# Editing a minibinder against a bacterial YbaK domain protein

Target, a bacterial YbaK/aminoacyl-tRNA synthetase-associated domain-containing protein: MLTLDELAELLINSECDYEIIEHDKPILKTDDANEYFDSSKAAPVFIVKTEKGFYALVASNQYNRFDFKKLALDSGFSKIKLADKSDVLKVTGYEVGTVPLIGHNLPCLFDSKLLDFTYIYGGTGDKYHTLKIAPQDILRLNKNVLEIEI

Starting design, a 74-residue minibinder: MVKVTEEELRELFKRFKAYQAEEGAFEGLSPLEIAAYFETFLEEKADLSEEEFKAFQDLMDQYTPEELIEKLEQ

Co-folded model of the target and the binder:
Amino acid sequence: MLTLDELAELLINSECDYEIIEHDKPILKTDDANEYFDSSKAAPVFIVKTEKGFYALVASNQYNRFDFKKLALDSGFSKIKLADKSDVLKVTGYEVGTVPLIGHNLPCLFDSKLLDFTYIYGGTGDKYHTLKIAPQDILRLNKNVLEIEI
Amino acid sequence: MVKVTEEELRELFKRFKAYQAEEGAFEGLSPLEIAAYFETFLEEKADLSEEEFKAFQDLMDQYTPEELIEKLEQ
Repeated sequence: MLTLDELAELLINSECDYEIIEHDKPILKTDDANEYFDSSKAAPVFIVKTEKGFYALVASNQYNRFDFKKLALDSGFSKIKLADKSDVLKVTGYEVGTVPLIGHNLPCLFDSKLLDFTYIYGGTGDKYHTLKIAPQDILRLNKNVLEIEI
Repeated sequence: MVKVTEEELRELFKRFKAYQAEEGAFEGLSPLEIAAYFETFLEEKADLSEEEFKAFQDLMDQYTPEELIEKLEQ
């Protein structure tokens, strides 16, 4: 689990072109996001439970729902489901809704549609800050990344 | 073919909320997360047939997560 200062240090040392955006409320829906950034470029991180353990699902912000059965088949898993809130905290040290784009220390399922954007916007571990970063840097800075199509 | 209604889905959502009621069930969750947990509840806890579950999935799929949650909380 990284503090904001530790996250910034990591990003600087990794030569990322990034911005940390401060906001006065948690970002939970489109109107919240659009006060601060283009919500169509949001990249929320969801923790999923699989037969192979927990993964960070980095998803574009364009789905009405996740088809986890199809995702499992396409990605070589038997079962994928959204992890319980208590499991997210236990496994990552972050509360649901705050899981950062980097620093969660989990293998990733990365939505390849995010690569269509120059920058994406996602979590920092803190509900009052959003990370703006190139999606290629998320691929580079996370370990065990599997690109997927949702 | 099984057909389902929005009113039936809303009643299931009330059951889902009661199932979750003990600890600020939706605190910190986006509409997409709420909808995903609700879908899991429908599959695992709502005692639906496979055909009924699919029909509710299809109904939910007609809305964005924000629209869906707004309708279900009416």

The target's site centres on a hydrophobic patch of F46, F66, L82 and V96, with a polar, largely basic rim that includes K29, T30, N64, R65, K81 and K85. The binder lays helix 2 across the patch, while its loops and helices 3 and 4 reach the rim.

All structures and effects on binding here are computational predictions, not measurements. Each step edits the baseline, meaning the best design so far, and is compared with it.

Step 1. L29R/D61N edits a loop leucine resting on target V96 and a helix 3 aspartate that salt-bridges target R65 and hydrogen-bonds through its backbone to target N64. This variant is predicted to bind worse and is dropped. Binder R29 only grazes the target, and N61 has just a hydrogen bond to target R65. Lost packing and lost charge pairing could both contribute.

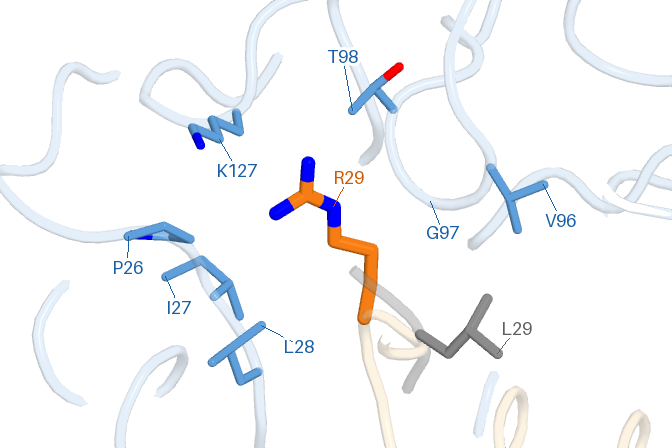
L29R near target L28, V96 and G97, with the old side chain gray, the new one orange and target residues blue. Here and below, any dashes link polar atoms that lie close in one sampled model; only those that persist from model to model count as bonds in the text.

Step 2. L32P/E43I edits helix 2, where the leucine sits against target F46 and F66 and the glutamate pairs with target K69. Under these edits, the modelled interface becomes far weaker, so the baseline stays. No reliable bound arrangement emerges. Proline may distort the helix and give up aromatic packing, though a salt bridge is removed too.

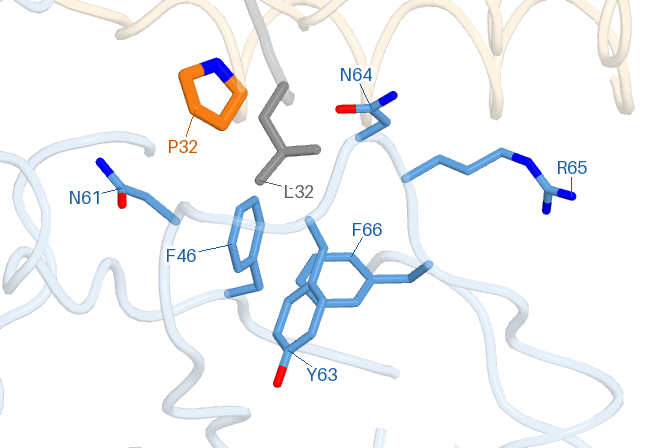
L32P beside target F46, N64 and F66.

Step 3. E8Q/L29M changes a helix 1 glutamate with no lasting target contact and the leucine on target V96. The predicted outcome is a complex of about equal stability, and neither edit is kept. Binder M29 covers target V96 and reaches K85, suggesting that a flexible hydrophobic chain can stand in for leucine.

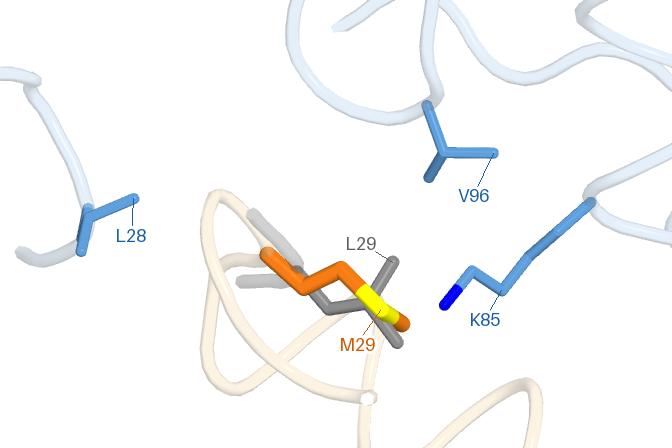
L29M with target L28, K85 and V96.

Step 4. A25L/E66R replaces a loop alanine that skims target K85 and a helix 4 glutamate that leans on target K29 and hydrogen-bonds to T30. With this pair, predicted binding gets far worse, and the variant is discarded. The binder cannot be placed with confidence. Arginine probably cannot accept the glutamate's hydrogen bonds and may repel target K29.

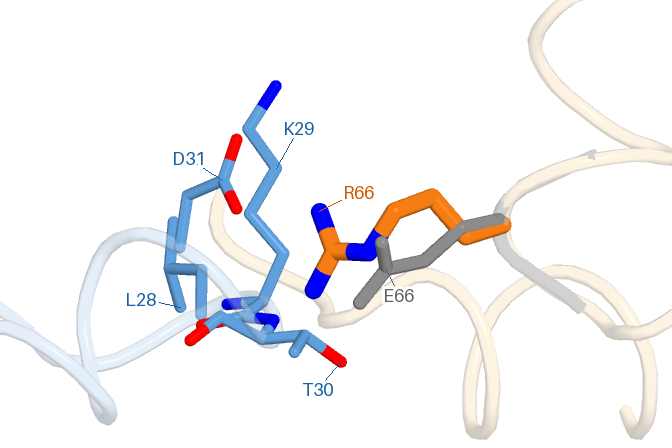
E66R laid onto the earlier pose, near target K29, T30 and D31.

Step 5. G28A/P31T/E66R repeats that charge reversal, also changing a loop glycine that brushes target L28, V96 and G97 and a helix 2 proline lying on target K29. As a result, computed affinity falls sharply, and the baseline stands. Again there is no dependable pose. The shared E66R is the natural suspect, although it is not tested alone.

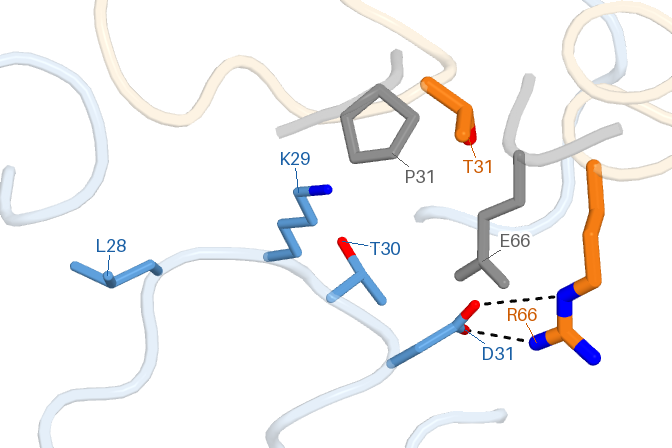
E66R and P31T near target L28, K29 and T30.

Step 6. P31A/E39D/Q57R changes the same proline, plus residues in helices 2 and 3 that lightly touch target R65. Swap these in and the design is expected to bind much like the baseline, which stays. Binder A31 loses target K29, while binder S30 settles against target L28, perhaps compensating. D39 and R57 stay at the fringe of the binder's interface.

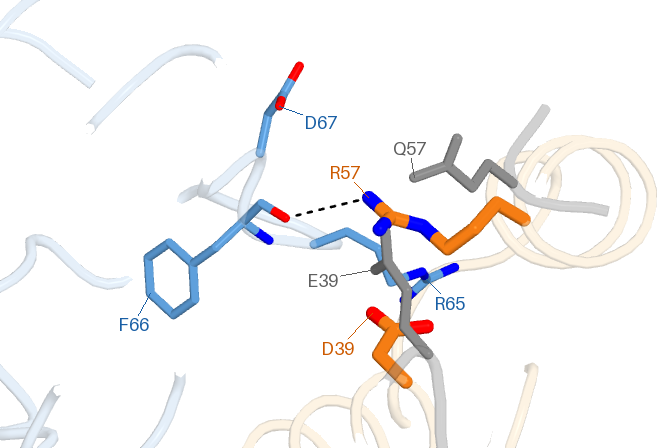
Q57R and E39D with target R65, F66 and D67.

Step 7. L29M/E33V edits the leucine on target V96 and a helix 2 glutamate lying against target F46. The variant is predicted to bind about the same and is not kept. Binder V33 scarcely reaches target F46, but binder M29 and Y37 both meet target V96, which may offset the loss.

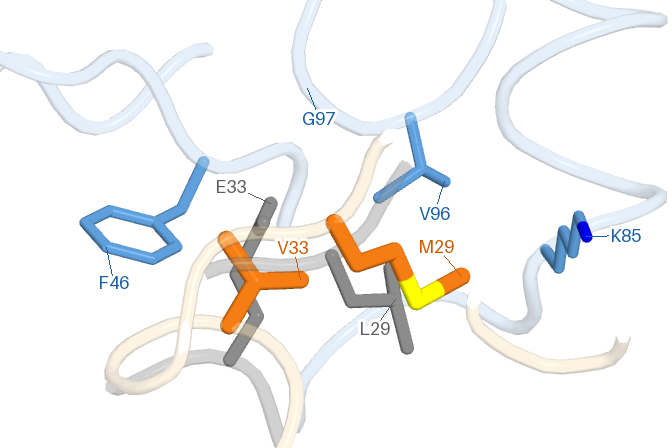
L29M and E33V with target F46, K85 and V96.

Step 8. L29E/P65S replaces that leucine and a helix 4 proline resting on target N64. The modelled interface becomes neither stronger nor weaker, leaving the baseline in place. Binder S65 makes only faint contact, while E29 still covers target V96 and salt-bridges target K85. Glutamate plausibly fits because its carbon stem packs while its charge suits the rim.

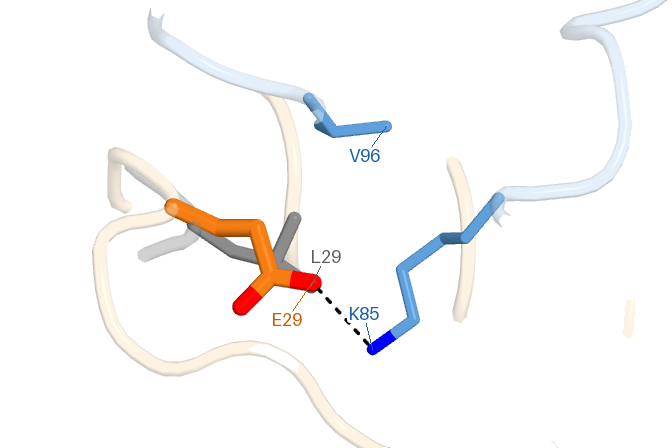
L29E with target K85 and V96.

Step 9. E39P/Y63R/P65V changes a glutamate grazing target R65 and F66, a loop tyrosine whose backbone hydrogen-bonds to target N64, and the proline on that same asparagine. The computed outcome is a greatly destabilized complex, and the edits are dropped. No trustworthy pose is available to explain it. A proline in the middle of helix 2 could disrupt the main binding surface.

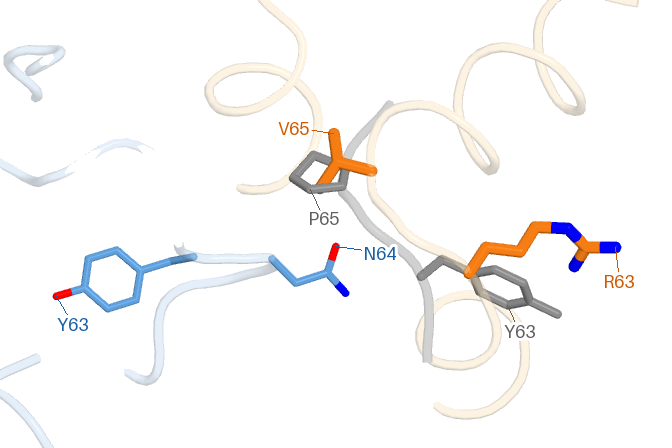
Binder edits P65V and Y63R near target Y63 and N64.

Step 10. L32V/E44F/E66I edits the leucine on target F46 and F66, a helix 2 glutamate paired with target K81, and the glutamate bonded to target T30. Here predicted binding gets much worse, so nothing carries forward. The binder's placement is uncertain. Shortening the leucine and replacing acids with hydrophobic groups probably weakens several anchors at once.

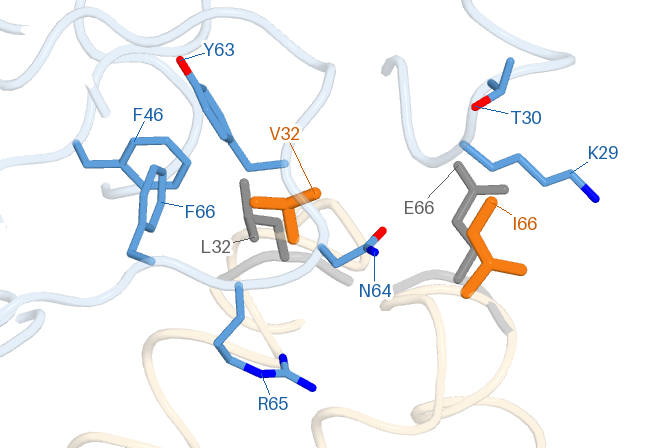
L32V and E66I with target K29, T30, F46 and F66.

Step 11. A36V/E66D changes a helix 2 alanine that hardly reaches target L82 and the glutamate at target K29 and T30. As a result, predicted affinity increases, and this becomes the baseline. Binder V36 nestles among target F46, F66, F68 and L82, while binder D66 keeps a hydrogen bond to target T30. Valine probably fills spare hydrophobic space, though the edits are not separated.

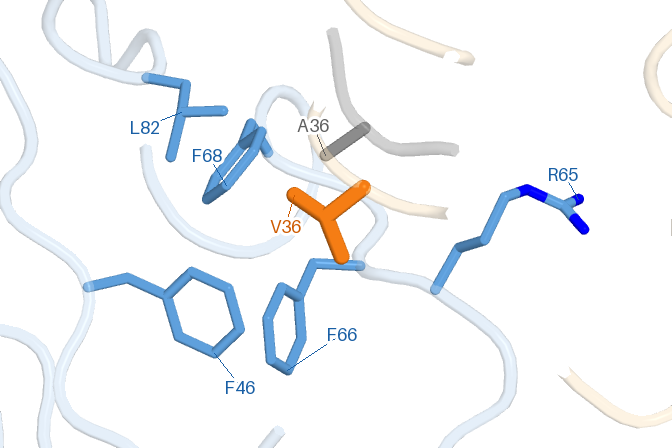
A36V among target F46, F66, F68 and L82.

Step 12. Q20M/E39D/Q57R changes a helix 1 glutamine without steady contact, a glutamate that now salt-bridges target R65, and a glutamine skimming that arginine. Swap these in and the design ends up a stronger predicted binder, and the new baseline. Binder M20 and Y19 lie against target K85, and binder E23 salt-bridges it. Binder D39 loses the bridge, and R57 presses on target R65 despite their like charges. Since E39D/Q57R brings no gain in step 6, recruiting helix 1 is the likelier cause, but the backgrounds differ.

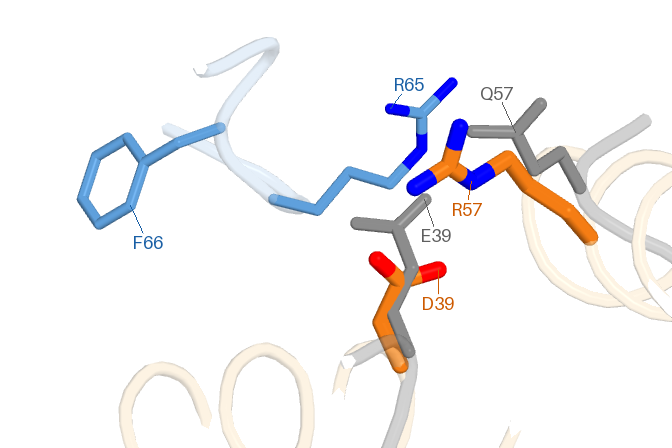
E39D and Q57R beside target R65 and F66.

Step 13. A25Y/R57D/D61E replaces the alanine near target K85 and V96, the arginine against target R65, and the aspartate paired with it. This variant is predicted to bind worse and is set aside. Binder D57 and E61 both salt-bridge target R65, yet binder Y25 takes up target K85 as Y19 and E23 let go. The bulky ring may displace helix 1, outweighing the better charge pairing.

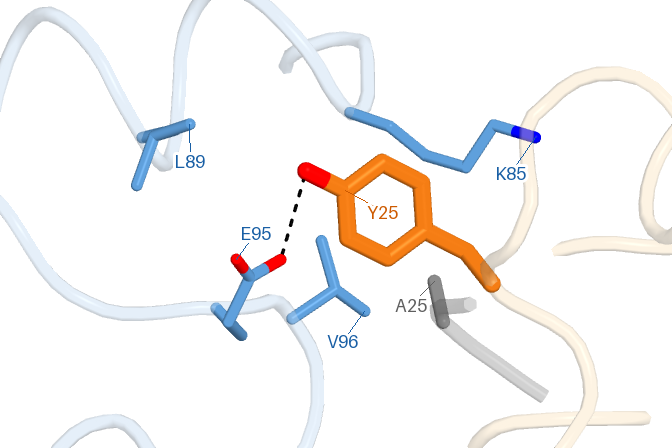
A25Y with target K85, L89, E95 and V96.

Step 14. L29K/D61E edits the leucine on target V96 and the aspartate bridging target R65. Under these edits, the modelled interface becomes far weaker, and the baseline stays. Binder K29 merely brushes target L28, and binder E61 has no steady partner. Glutamate can make the bridge in step 13, so suspicion leans toward a positive charge at binder position 29, as in step 1.

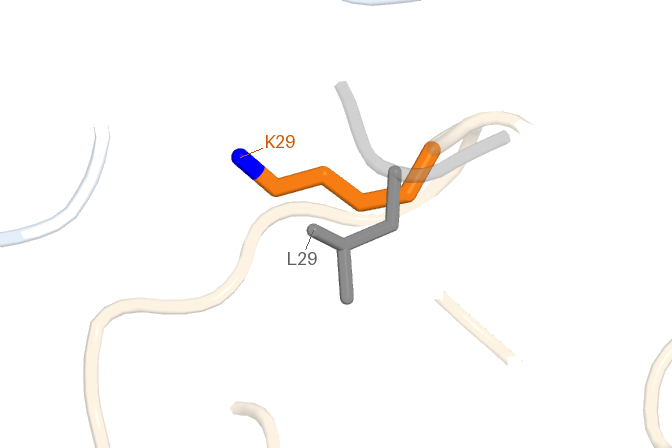
L29K with the old binder laid onto the new pose and no target residue near enough to draw.

Step 15. E44Y/K45N/T64L changes the glutamate paired with target K81, a neighbouring lysine grazing target D84, and a loop threonine grazing target N64. The predicted outcome is a much less stable complex, and the edits are dropped. Binder Y44 rests on target K81 without pairing charges, binder N45 loses contact, and L64 stays marginal. Losing that salt bridge, along with binder E23's bridge to target K85, may explain the fall.

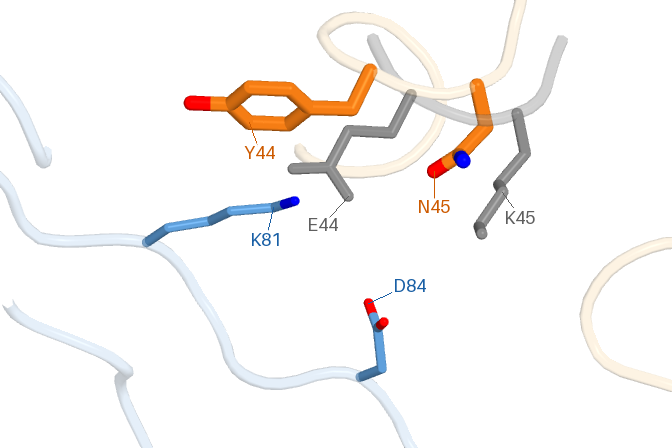
E44Y and K45N with target K81 and D84.

Step 16. K3E/L29M edits an N-terminal lysine with no lasting contact and the leucine on target V96. Computed affinity holds, and the baseline is retained. Methionine again preserves the packing. Binder Y19 and E23 release target K85 while the backbone of binder M20 bonds to it, so those particular contacts seem replaceable.

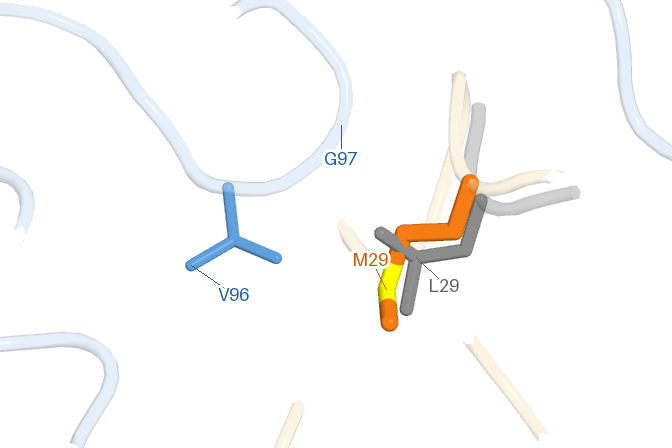
L29M beside target V96 and G97.

Step 17. A25E/P31D/V36A changes the alanine near target K85, the proline on target K29, and the valine against target F46, F66 and L82. Swap these in and the design ends up a weaker predicted binder, so the baseline stands. The pose shifts: binder E25 and D31 make backbone hydrogen bonds to target K85 and L28 respectively, while binder A36 hardly reaches the patch. This fits a packing role for valine without isolating it.

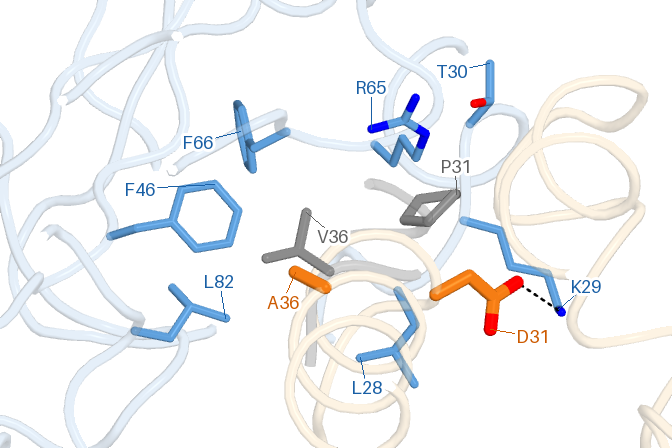
V36A and P31D with target L28, K29, F46, F66 and L82.

The best design comes from step 12, carries Q20M/A36V/E39D/Q57R/E66D, and is predicted to bind far better than the start, with a confidently modelled interface.

Final sequence: MVKVTEEELRELFKRFKAYMAEEGAFEGLSPLEIAVYFDTFLEEKADLSEEEFKAFRDLMDQYTPDELIEKLEQ

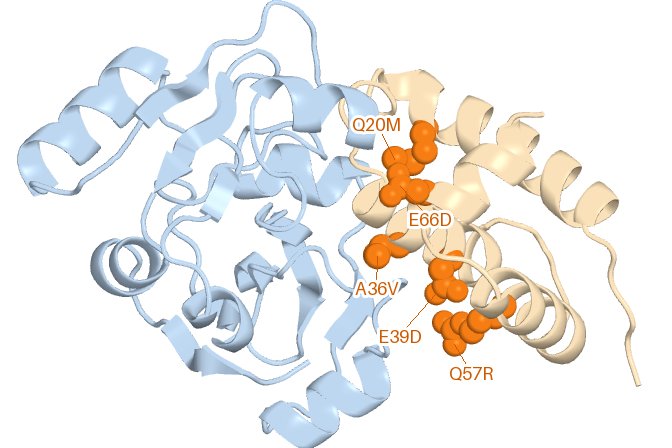
The final complex, with the target pale blue, the binder pale orange and side chains that differ from the start as orange spheres.

For this target, the predictions favor an intact helix 2 with hydrophobic binder residues L32, V36 and Y37 covering target F46, F66, L82 and V96. Around that core they favor acids at binder positions 44, 61 and 66, facing target K81, R65 and T30 respectively. The best design also surrounds target K85 with packing from binder Y19 and M20 and the charge of E23. Binder position 29 accepts leucine, methionine or glutamate, and positions 31, 33 and 65 tolerate some change.

Because edits come in groups, the cautions are inferences. The predictions favor a binder that avoids positive charge at 29 and 66, proline at 32 or 39, smaller side chains at 32 and 36, bulk at 25, and uncharged replacements for the acids at 44, 61 and 66.